# Designing a minibinder against RaiA

The target is the ribosome-associated translation inhibitor RaiA from Gemmatimonadota.

Target sequence: MDVPPEIAFRGLEPTDALKSRILEGIDDLEEVHSRMVSCRVVVEDTTPGRTSGKVFRVRVDVGIPGNSLVVDWKPETDDDVVDADQAIRNAFSVARRRLRKAGEKTRAGL

Starting binder sequence: QLPRFSERAQRWILRKLGWLLAIMGLPDVRAPSGRIVRELSPEERIEWLHRNEPRHYERWAARAQ

All structures here are predictions, and every effect on binding was inferred from those models rather than measured.

## The first helix and the target's N-terminus

Trial 1 made the changes W19R, P32A and H50R in the starting binder, which served as the reference, the best design so far. Predicted binding was much weaker. Binder Trp19, in helix 1, had lain against target Met1, Val3, Pro4 and Pro5, a nonpolar patch suited to a broad ring, whereas positions 32 and 50 had no lasting contact. The variant could not be placed reliably on the target, so the cause remained uncertain.

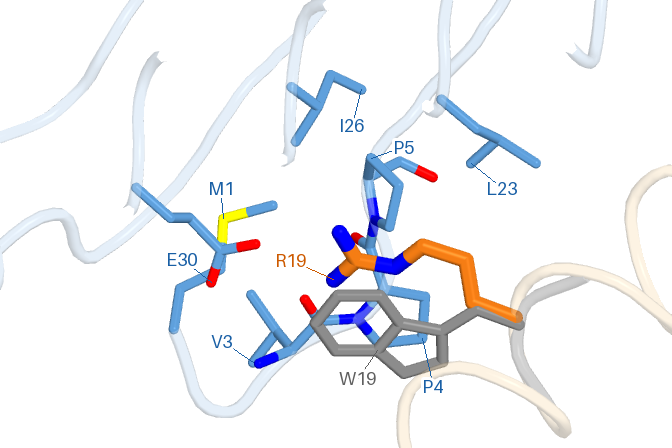
W19R overlaid on the reference pose near target Met1, Pro4 and Pro5, with the old side chain gray, the new one orange and target residues blue. Here and below, any dashes link polar atoms that lie close in one sampled model; some don't hold up in repeat predictions, and the text doesn't count them.

Trial 2 combined A22R, P27A, I36V and R45Q, and came out far behind in the prediction. No dependable binding arrangement emerged. None of these binder residues, spread over helix 1, a loop and helix 2, had consistently touched the target, so the contacts did not explain the result.

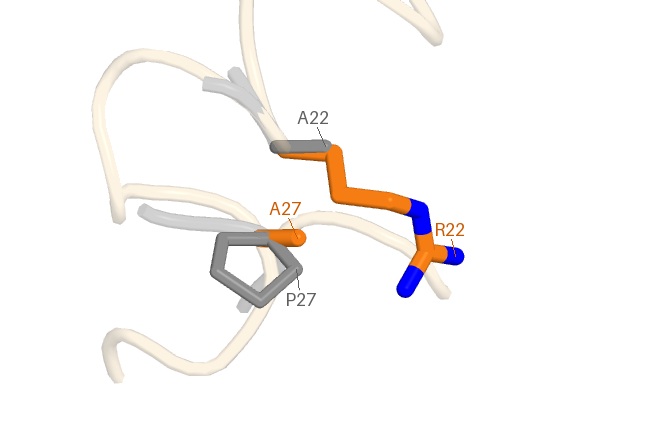
A22R and P27A, with no target residue near enough to be drawn.

## The two interface helices and the acidic ridge

Trial 3 paired M24F with R63Y, and the predicted effect was strongly negative. Binder Phe24 kept the methionine's contacts with target Asp16 and Lys19 but not Ser20. In binder helix 3, Arg63 had formed salt bridges to target Asp28 and Glu31 and a hydrogen bond to the Asp27 backbone, whereas tyrosine only rested against Glu31. Losing charge pairing along this acidic ridge may have been costly in this setting.

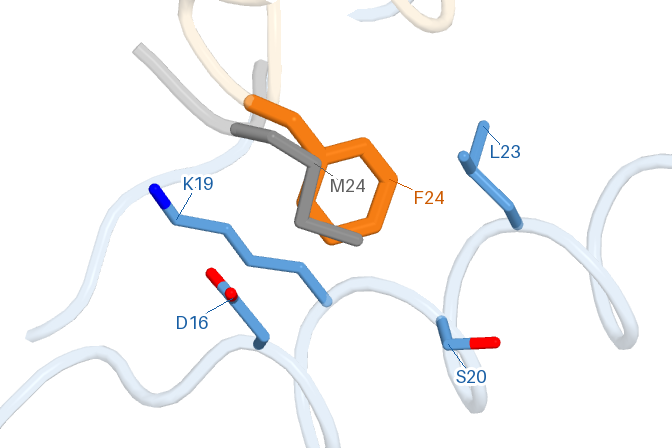
M24F beside target Asp16, Lys19, Ser20 and Leu23.

With R15I, I23L and H56R, trial 4 was predicted to bind worse. Binder Leu23 reproduced the isoleucine's contacts with target Ile7, Lys19 and Leu23. However, binder Ile15 could not replace the arginine's salt bridge to target Asp2, and binder Arg56 kept the histidine's hydrogen bond to target Ser20 without its close fit against Ser20 and Leu23. Those losses seemed likelier causes than the leucine.

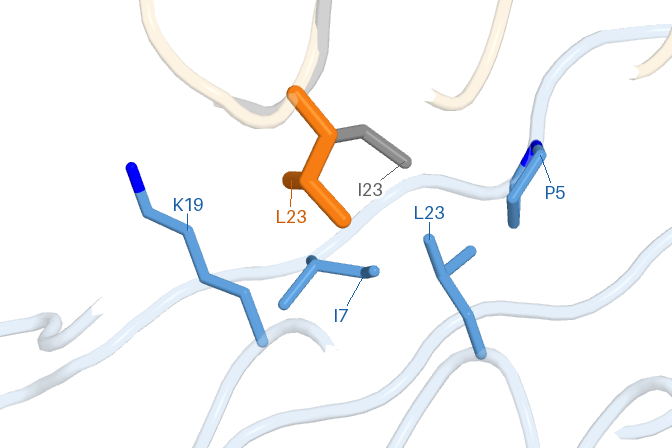
I23L among target Pro5, Ile7, Lys19 and Leu23.

Trial 5 introduced R15E, K16H and R63K. Predicted affinity was far lower, and the model found no convincing complex. Binder Arg15 had paired with target Asp2, Lys16 with target Asp27 and Glu30, and Arg63 with target Asp28 and Glu31. Lysine preserved the charge at 63, but reversing one neighboring charge in helix 1 and largely removing the other probably suited this acidic surface poorly.

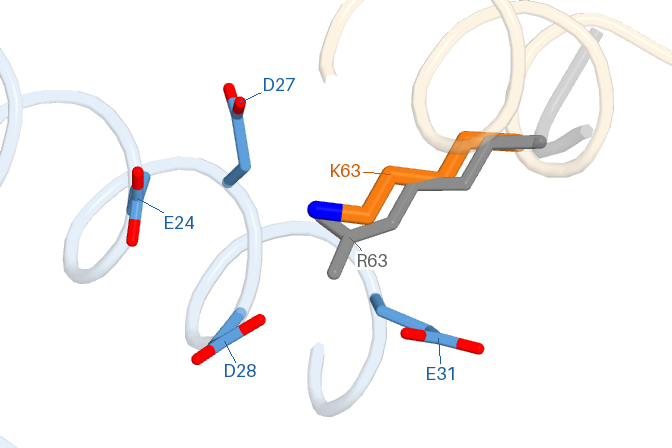
R63K overlaid on the reference pose near target Asp27, Asp28 and Glu31.

In trial 6, K16L, I23K and R63H gave much weaker predicted binding, again without a trustworthy placement. The changes at binder positions 16 and 63 took away charges that had paired with the acidic ridge. Meanwhile, lysine at 23 put a charge where isoleucine had nestled against target Ile7, Lys19 and Leu23. Any of these could have contributed.

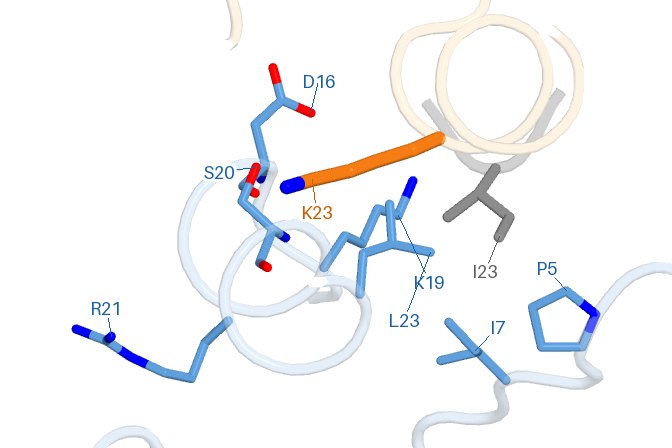
I23K overlaid on the reference pose near target Ile7, Lys19 and Leu23.

Trial 7 tested L20I and W60Y, and came out behind in the prediction. Binder Leu20 had grazed target Leu23, and isoleucine lost that touch. Binder Tyr60 kept the tryptophan's hydrogen bond to target Asp27 and also lay against it. Nearby, binder Arg63 lost its hold on Asp27, while Arg59 traded contact with target Glu24 for a salt bridge to Glu31. These mixed shifts offered no clear cause.

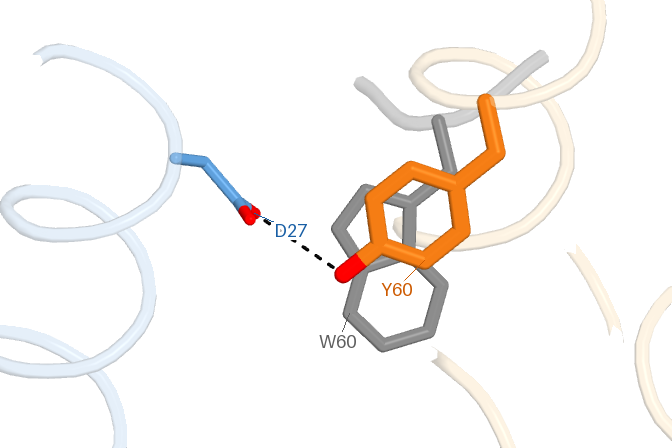
W60Y next to target Asp27.

For trial 8, which carried W19Q, S33N and H56F, predicted affinity was lower. Binder Gln19 hydrogen-bonded to the backbone of target Met1 but gave up the tryptophan's broad nonpolar contact, and binder Arg15 and Ile23 let go of target Asp2 and Lys19, respectively. Binder Phe56 touched target Leu23 and Glu24 but could not hydrogen-bond to Ser20, a role that passed to binder Arg55. Position 33 remained out of contact. The new polar bonds apparently did not make up for the lost packing.

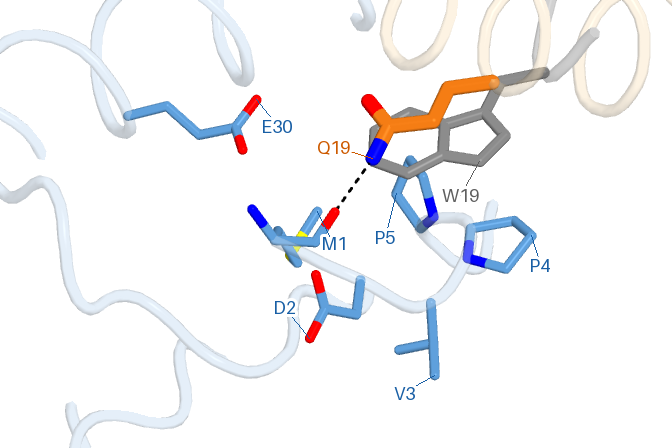
W19Q near target Met1, Val3, Pro4 and Pro5.

Trial 9 joined L20A to R59E, and was predicted to bind far worse. The model could not settle on a bound position. Binder Arg59 had formed a salt bridge to target Asp28 and a hydrogen bond to the Glu24 backbone, so glutamate there would be expected to meet repulsion. Alanine also shortened binder residue 20, though its contact with target Leu23 had been marginal.

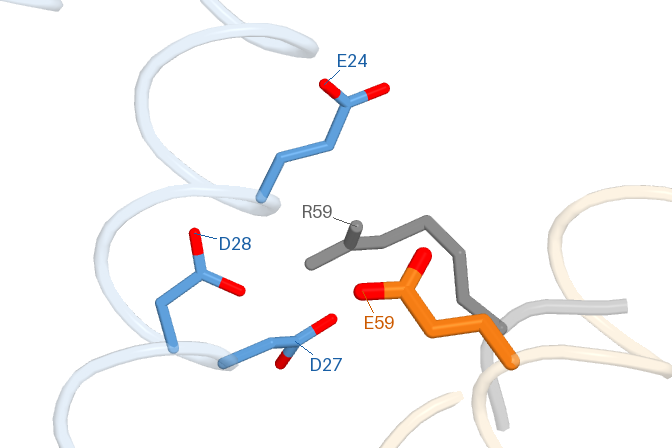
R59E beside target Glu24, Asp27 and Asp28.

## The nonpolar center and its charged rim

Trial 10 made the changes W12Y and M24F, and predicted binding was stronger. Binder position 12 had no persistent contact before or after, and Phe24 covered target Asp16, Lys19 and Ser20 as methionine had. Binder Arg15 switched its salt bridge from target Asp2 to Glu30, and Trp19 gained contact with Glu30 while leaving target Val3. Helix 1 may have seated more favorably, though neither change could be credited alone. The result suggested that M24F was not the sole problem in trial 3. This variant became the reference.

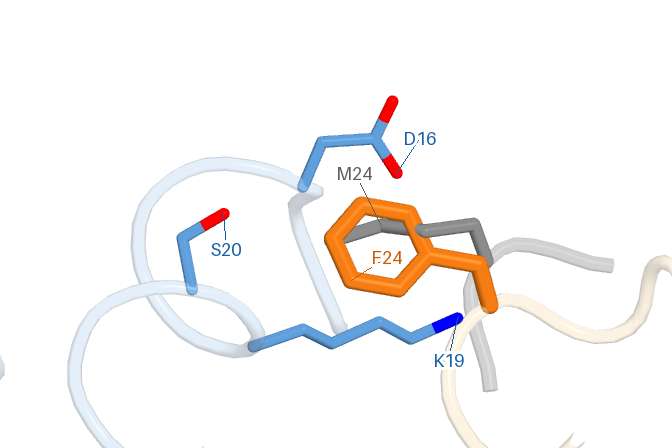
M24F against target Asp16, Lys19 and Ser20.

Trial 11 applied R15Y, I23W and R63K to the new reference. The predicted effect was strongly negative, with no reliable complex. Binder Arg15 had bonded to target Glu30 and the Met1 backbone, and Arg63 to target Asp28 and Glu31. Tyrosine removed the charge at 15, while tryptophan may have been too bulky for the space binder Ile23 had filled among target Pro5, Ile7 and Lys19.

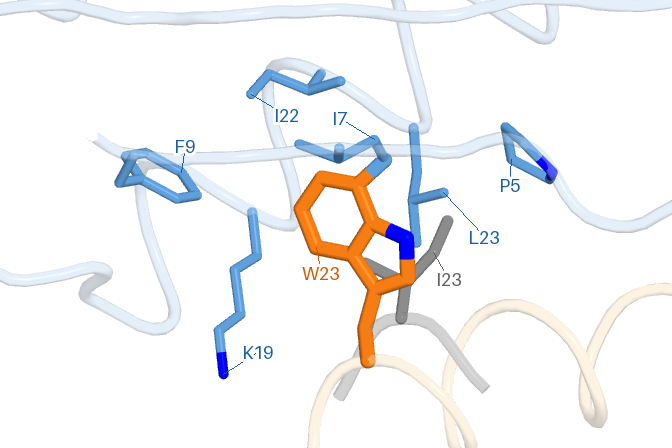
I23W among target Pro5, Ile7, Phe9, Lys19 and Leu23.

With Y12Q, K16T and R59K, trial 12 fell far behind in the prediction and yielded no credible binding mode. Binder Tyr12 had not been a regular contact, but short, neutral threonine could not reproduce the salt bridges from binder Lys16 to target Asp27 and Glu30. Lysine at 59 retained the charge that had paired with Asp27, although it offers fewer hydrogen-bonding options than arginine.

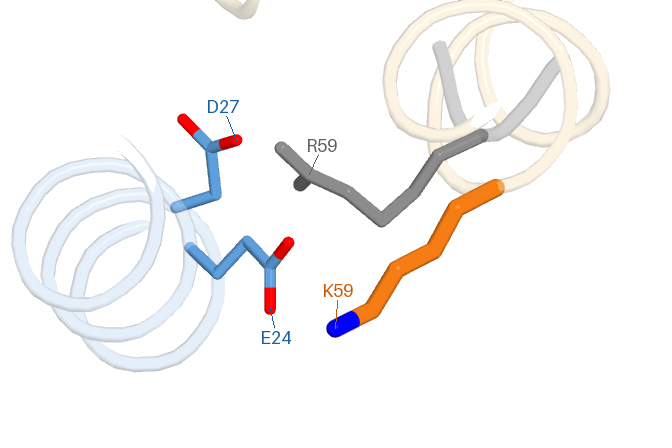
R59K overlaid on the reference pose near target Glu24 and Asp27.

Trial 13 combined L20I, I23M, R59I and R63E. Predicted affinity dropped sharply, and the binder's placement was uncertain. Binder positions 20 and 23, which had touched target Leu23 and the Pro5 and Ile7 patch, stayed nonpolar. The likelier trouble lay in helix 3, where arginines that had paired with target Asp27, Asp28 and Glu31 gave way to a neutral residue and an acid.

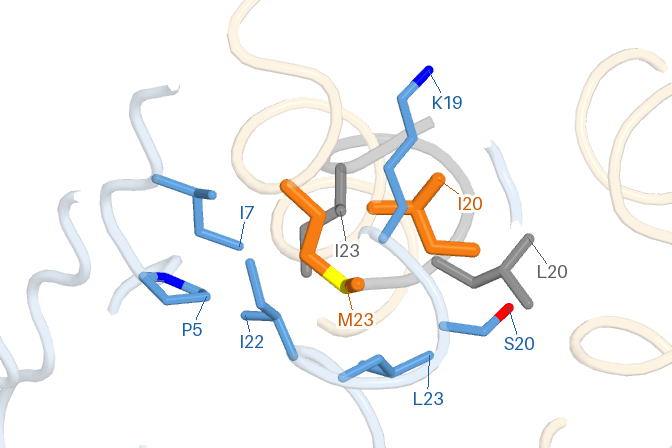
I23M and L20I near target Pro5, Ile7, Lys19 and Leu23.

In trial 14, F24A, E39A, P54R and H56F were together predicted to bind much worse. No well-defined complex resulted. Binder Phe24 had covered target Asp16, Lys19 and Ser20, and His56 had hydrogen-bonded to Ser20. Alanine lacks the reach and phenylalanine the polar atoms, so the grip on this end of the target helix probably suffered. Binder positions 39 and 54 had not been contacts.

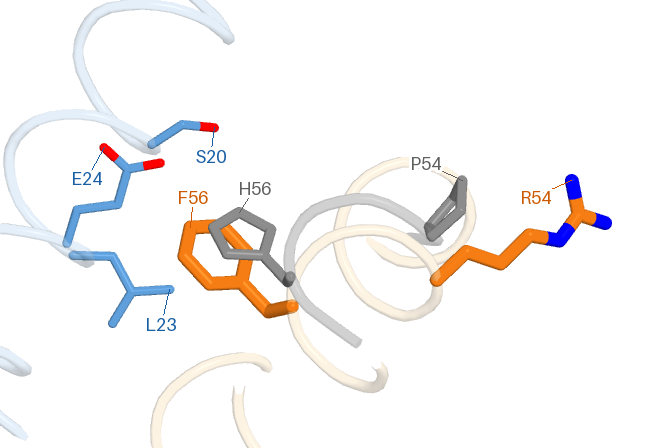
H56F and P54R, shown with target Ser20, Leu23 and Glu24.

Trial 15 introduced W19R, F24M and R45Q, and predicted binding was weaker. Binder Arg19 formed salt bridges to target Asp27 and Glu30 and still touched Pro5 and Leu23, but lost the tryptophan's contacts with Met1, Pro4 and Ile26. Binder Arg15 also lost its bonds to the target. Binder Met24 matched the phenylalanine's contacts, and position 45 made none. As in trial 8, polar bonds seemed a poor exchange for the large ring.

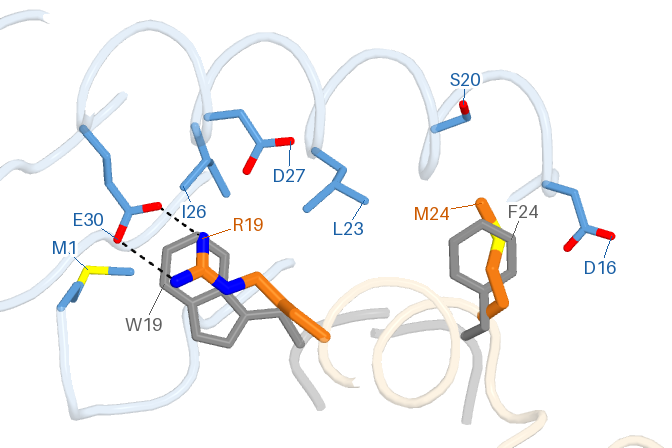
W19R and F24M, shown with target Met1, Asp16, Ser20, Leu23, Asp27 and Glu30.

## The third helix and its surroundings

Trial 16 brought together G18V, L20I, W60Y and R63Y, and came out ahead in the prediction. Binder Val18 brushed target Pro4, Ile20 kept the contact with target Leu23, and Tyr60 retained the hydrogen bond to target Asp27 while losing touch with Leu23. Binder Tyr63 lay against target Glu31, and Arg59 took over the salt bridges to Asp28 and Glu31, giving up its own to Asp27. Binder His56 lost its hydrogen bond to target Ser20.

The handover to Arg59 may have made Arg63 dispensable, and valine may have steadied helix 1 more than flexible glycine. Because L20I, W60Y and R63Y had all appeared in losing variants, their value seemed to depend on context. All four changes entered the reference.

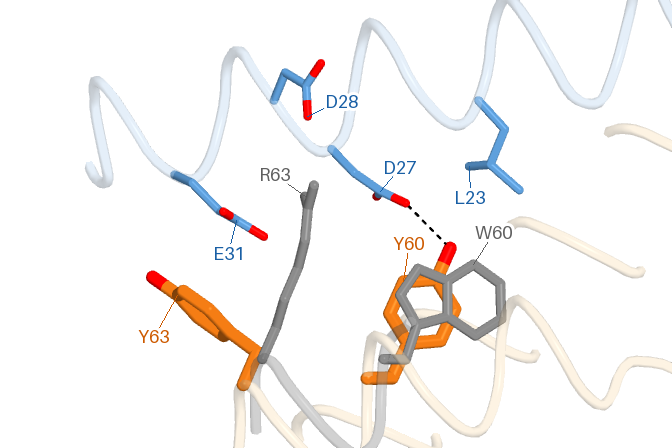
W60Y and R63Y beside target Leu23, Asp27, Asp28 and Glu31.

For trial 17, with F24L, R59Y, Y60F and Y63N, predicted affinity was far lower. Binder Tyr59 touched target Glu24 and Asp27 and hydrogen-bonded to the Glu24 backbone, but the salt bridges to Asp28 and Glu31 were gone. Binder Phe60 lacked the hydroxyl that had bonded to Asp27, although Asn63 bonded there instead of touching Glu31. Binder Leu24 no longer reached target Ser20. Leaving helix 3 without a salt bridge to the ridge was a plausible cause.

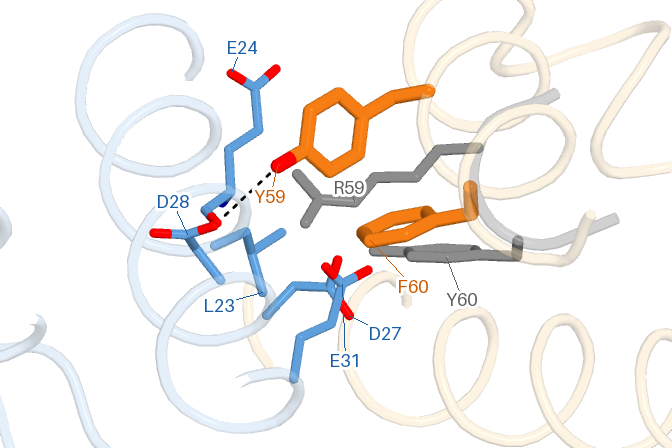
R59Y and Y60F near target Glu24, Asp27, Asp28 and Glu31.

Trial 18 tested E39D, R45Q and E53F, and the predicted effect was positive. These binder positions, in loops and helix 2, had no sustained target contact before or after. Binder His56 nevertheless regained its hydrogen bond to target Ser20. An indirect adjustment of helix 3 was possible, but the contacts did not reveal which change mattered. The variant became the reference.

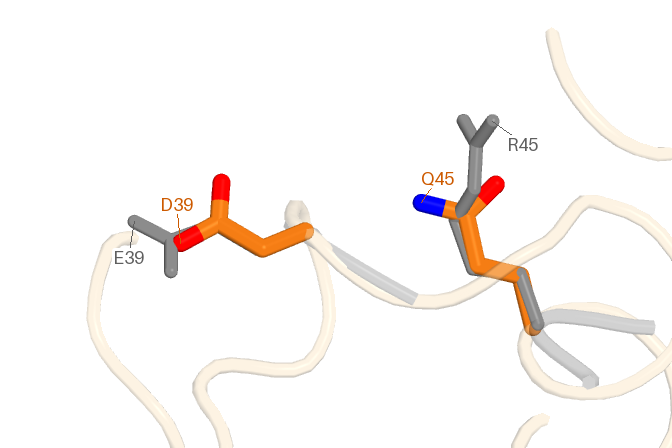
E39D and R45Q, with no target residue within drawing distance.

Trial 19 made the changes W19L, I23S, Y60W and Y63R. It was predicted to bind far worse and could not be positioned with confidence. Binder residues 60 and 63, facing target Asp27 and Glu31, merely returned to side chains that earlier references had accommodated. Suspicion therefore fell on shrinking binder Trp19 and Ile23, which together had covered target Met1, Pro4, Pro5, Ile7, Leu23 and Ile26.

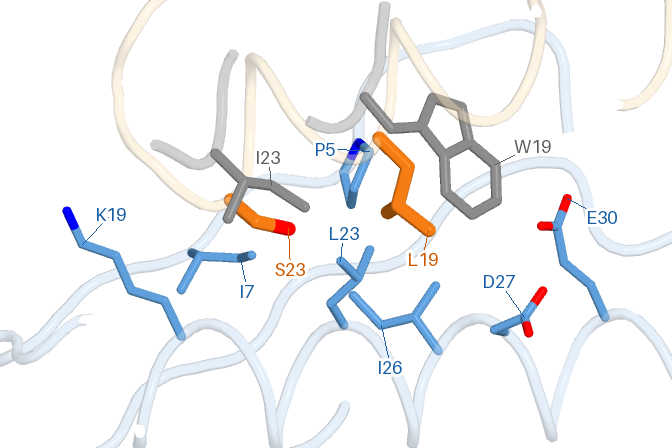
W19L and I23S near target Pro5, Ile7, Leu23 and Ile26.

## The interface as a whole

The best design came from trial 18 and was predicted to bind far better than the start, with a confidently modelled interface. It carried W12Y, G18V, L20I, M24F, E39D, R45Q, E53F, W60Y and R63Y.

Final binder sequence: QLPRFSERAQRYILRKLVWILAIFGLPDVRAPSGRIVRDLSPEEQIEWLHRNFPRHYERYAAYAQ

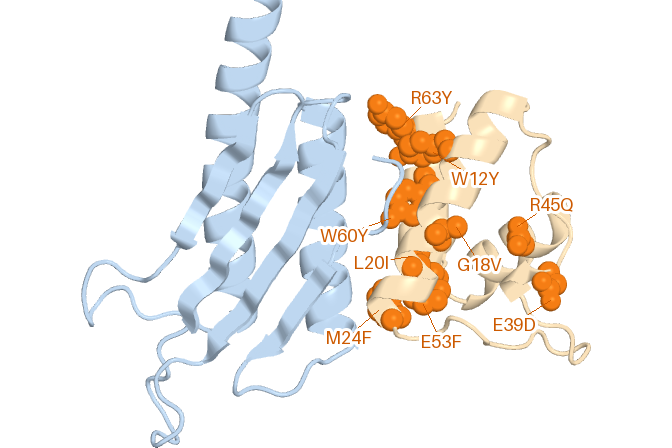
The final complex, with the target pale blue, the binder pale orange and side chains that differ from the start as orange spheres.

The predictions favored a nonpolar center on binder helix 1. It comprised a large ring, Trp19, over target Met1, Pro4, Pro5 and Ile26, and a medium aliphatic residue, Ile23, against target Pro5, Ile7, Lys19 and Leu23. Binder Ile20 and Ala22 added contact with target Leu23 and Pro4, respectively, while bulky Phe24 covered target Asp16, Lys19 and Ser20.

Along the acidic ridge, the predictions favored long, positive side chains: binder Arg15 and Lys16 toward target Glu30 and Asp27, and Arg59 toward target Asp28 and Glu31. Rings with polar groups completed the interface, with binder His56 hydrogen-bonding to target Ser20, Tyr60 bonding to target Asp27, and Tyr63 resting against target Glu31.

The predictions disfavored acids facing the ridge, loss of positive charge at binder positions 15, 16 or 59, a smaller or polar residue at 19, and a polar or oversized one at 23. Since every trial changed several residues at once, these preferences were inferences from combinations rather than effects established for single positions.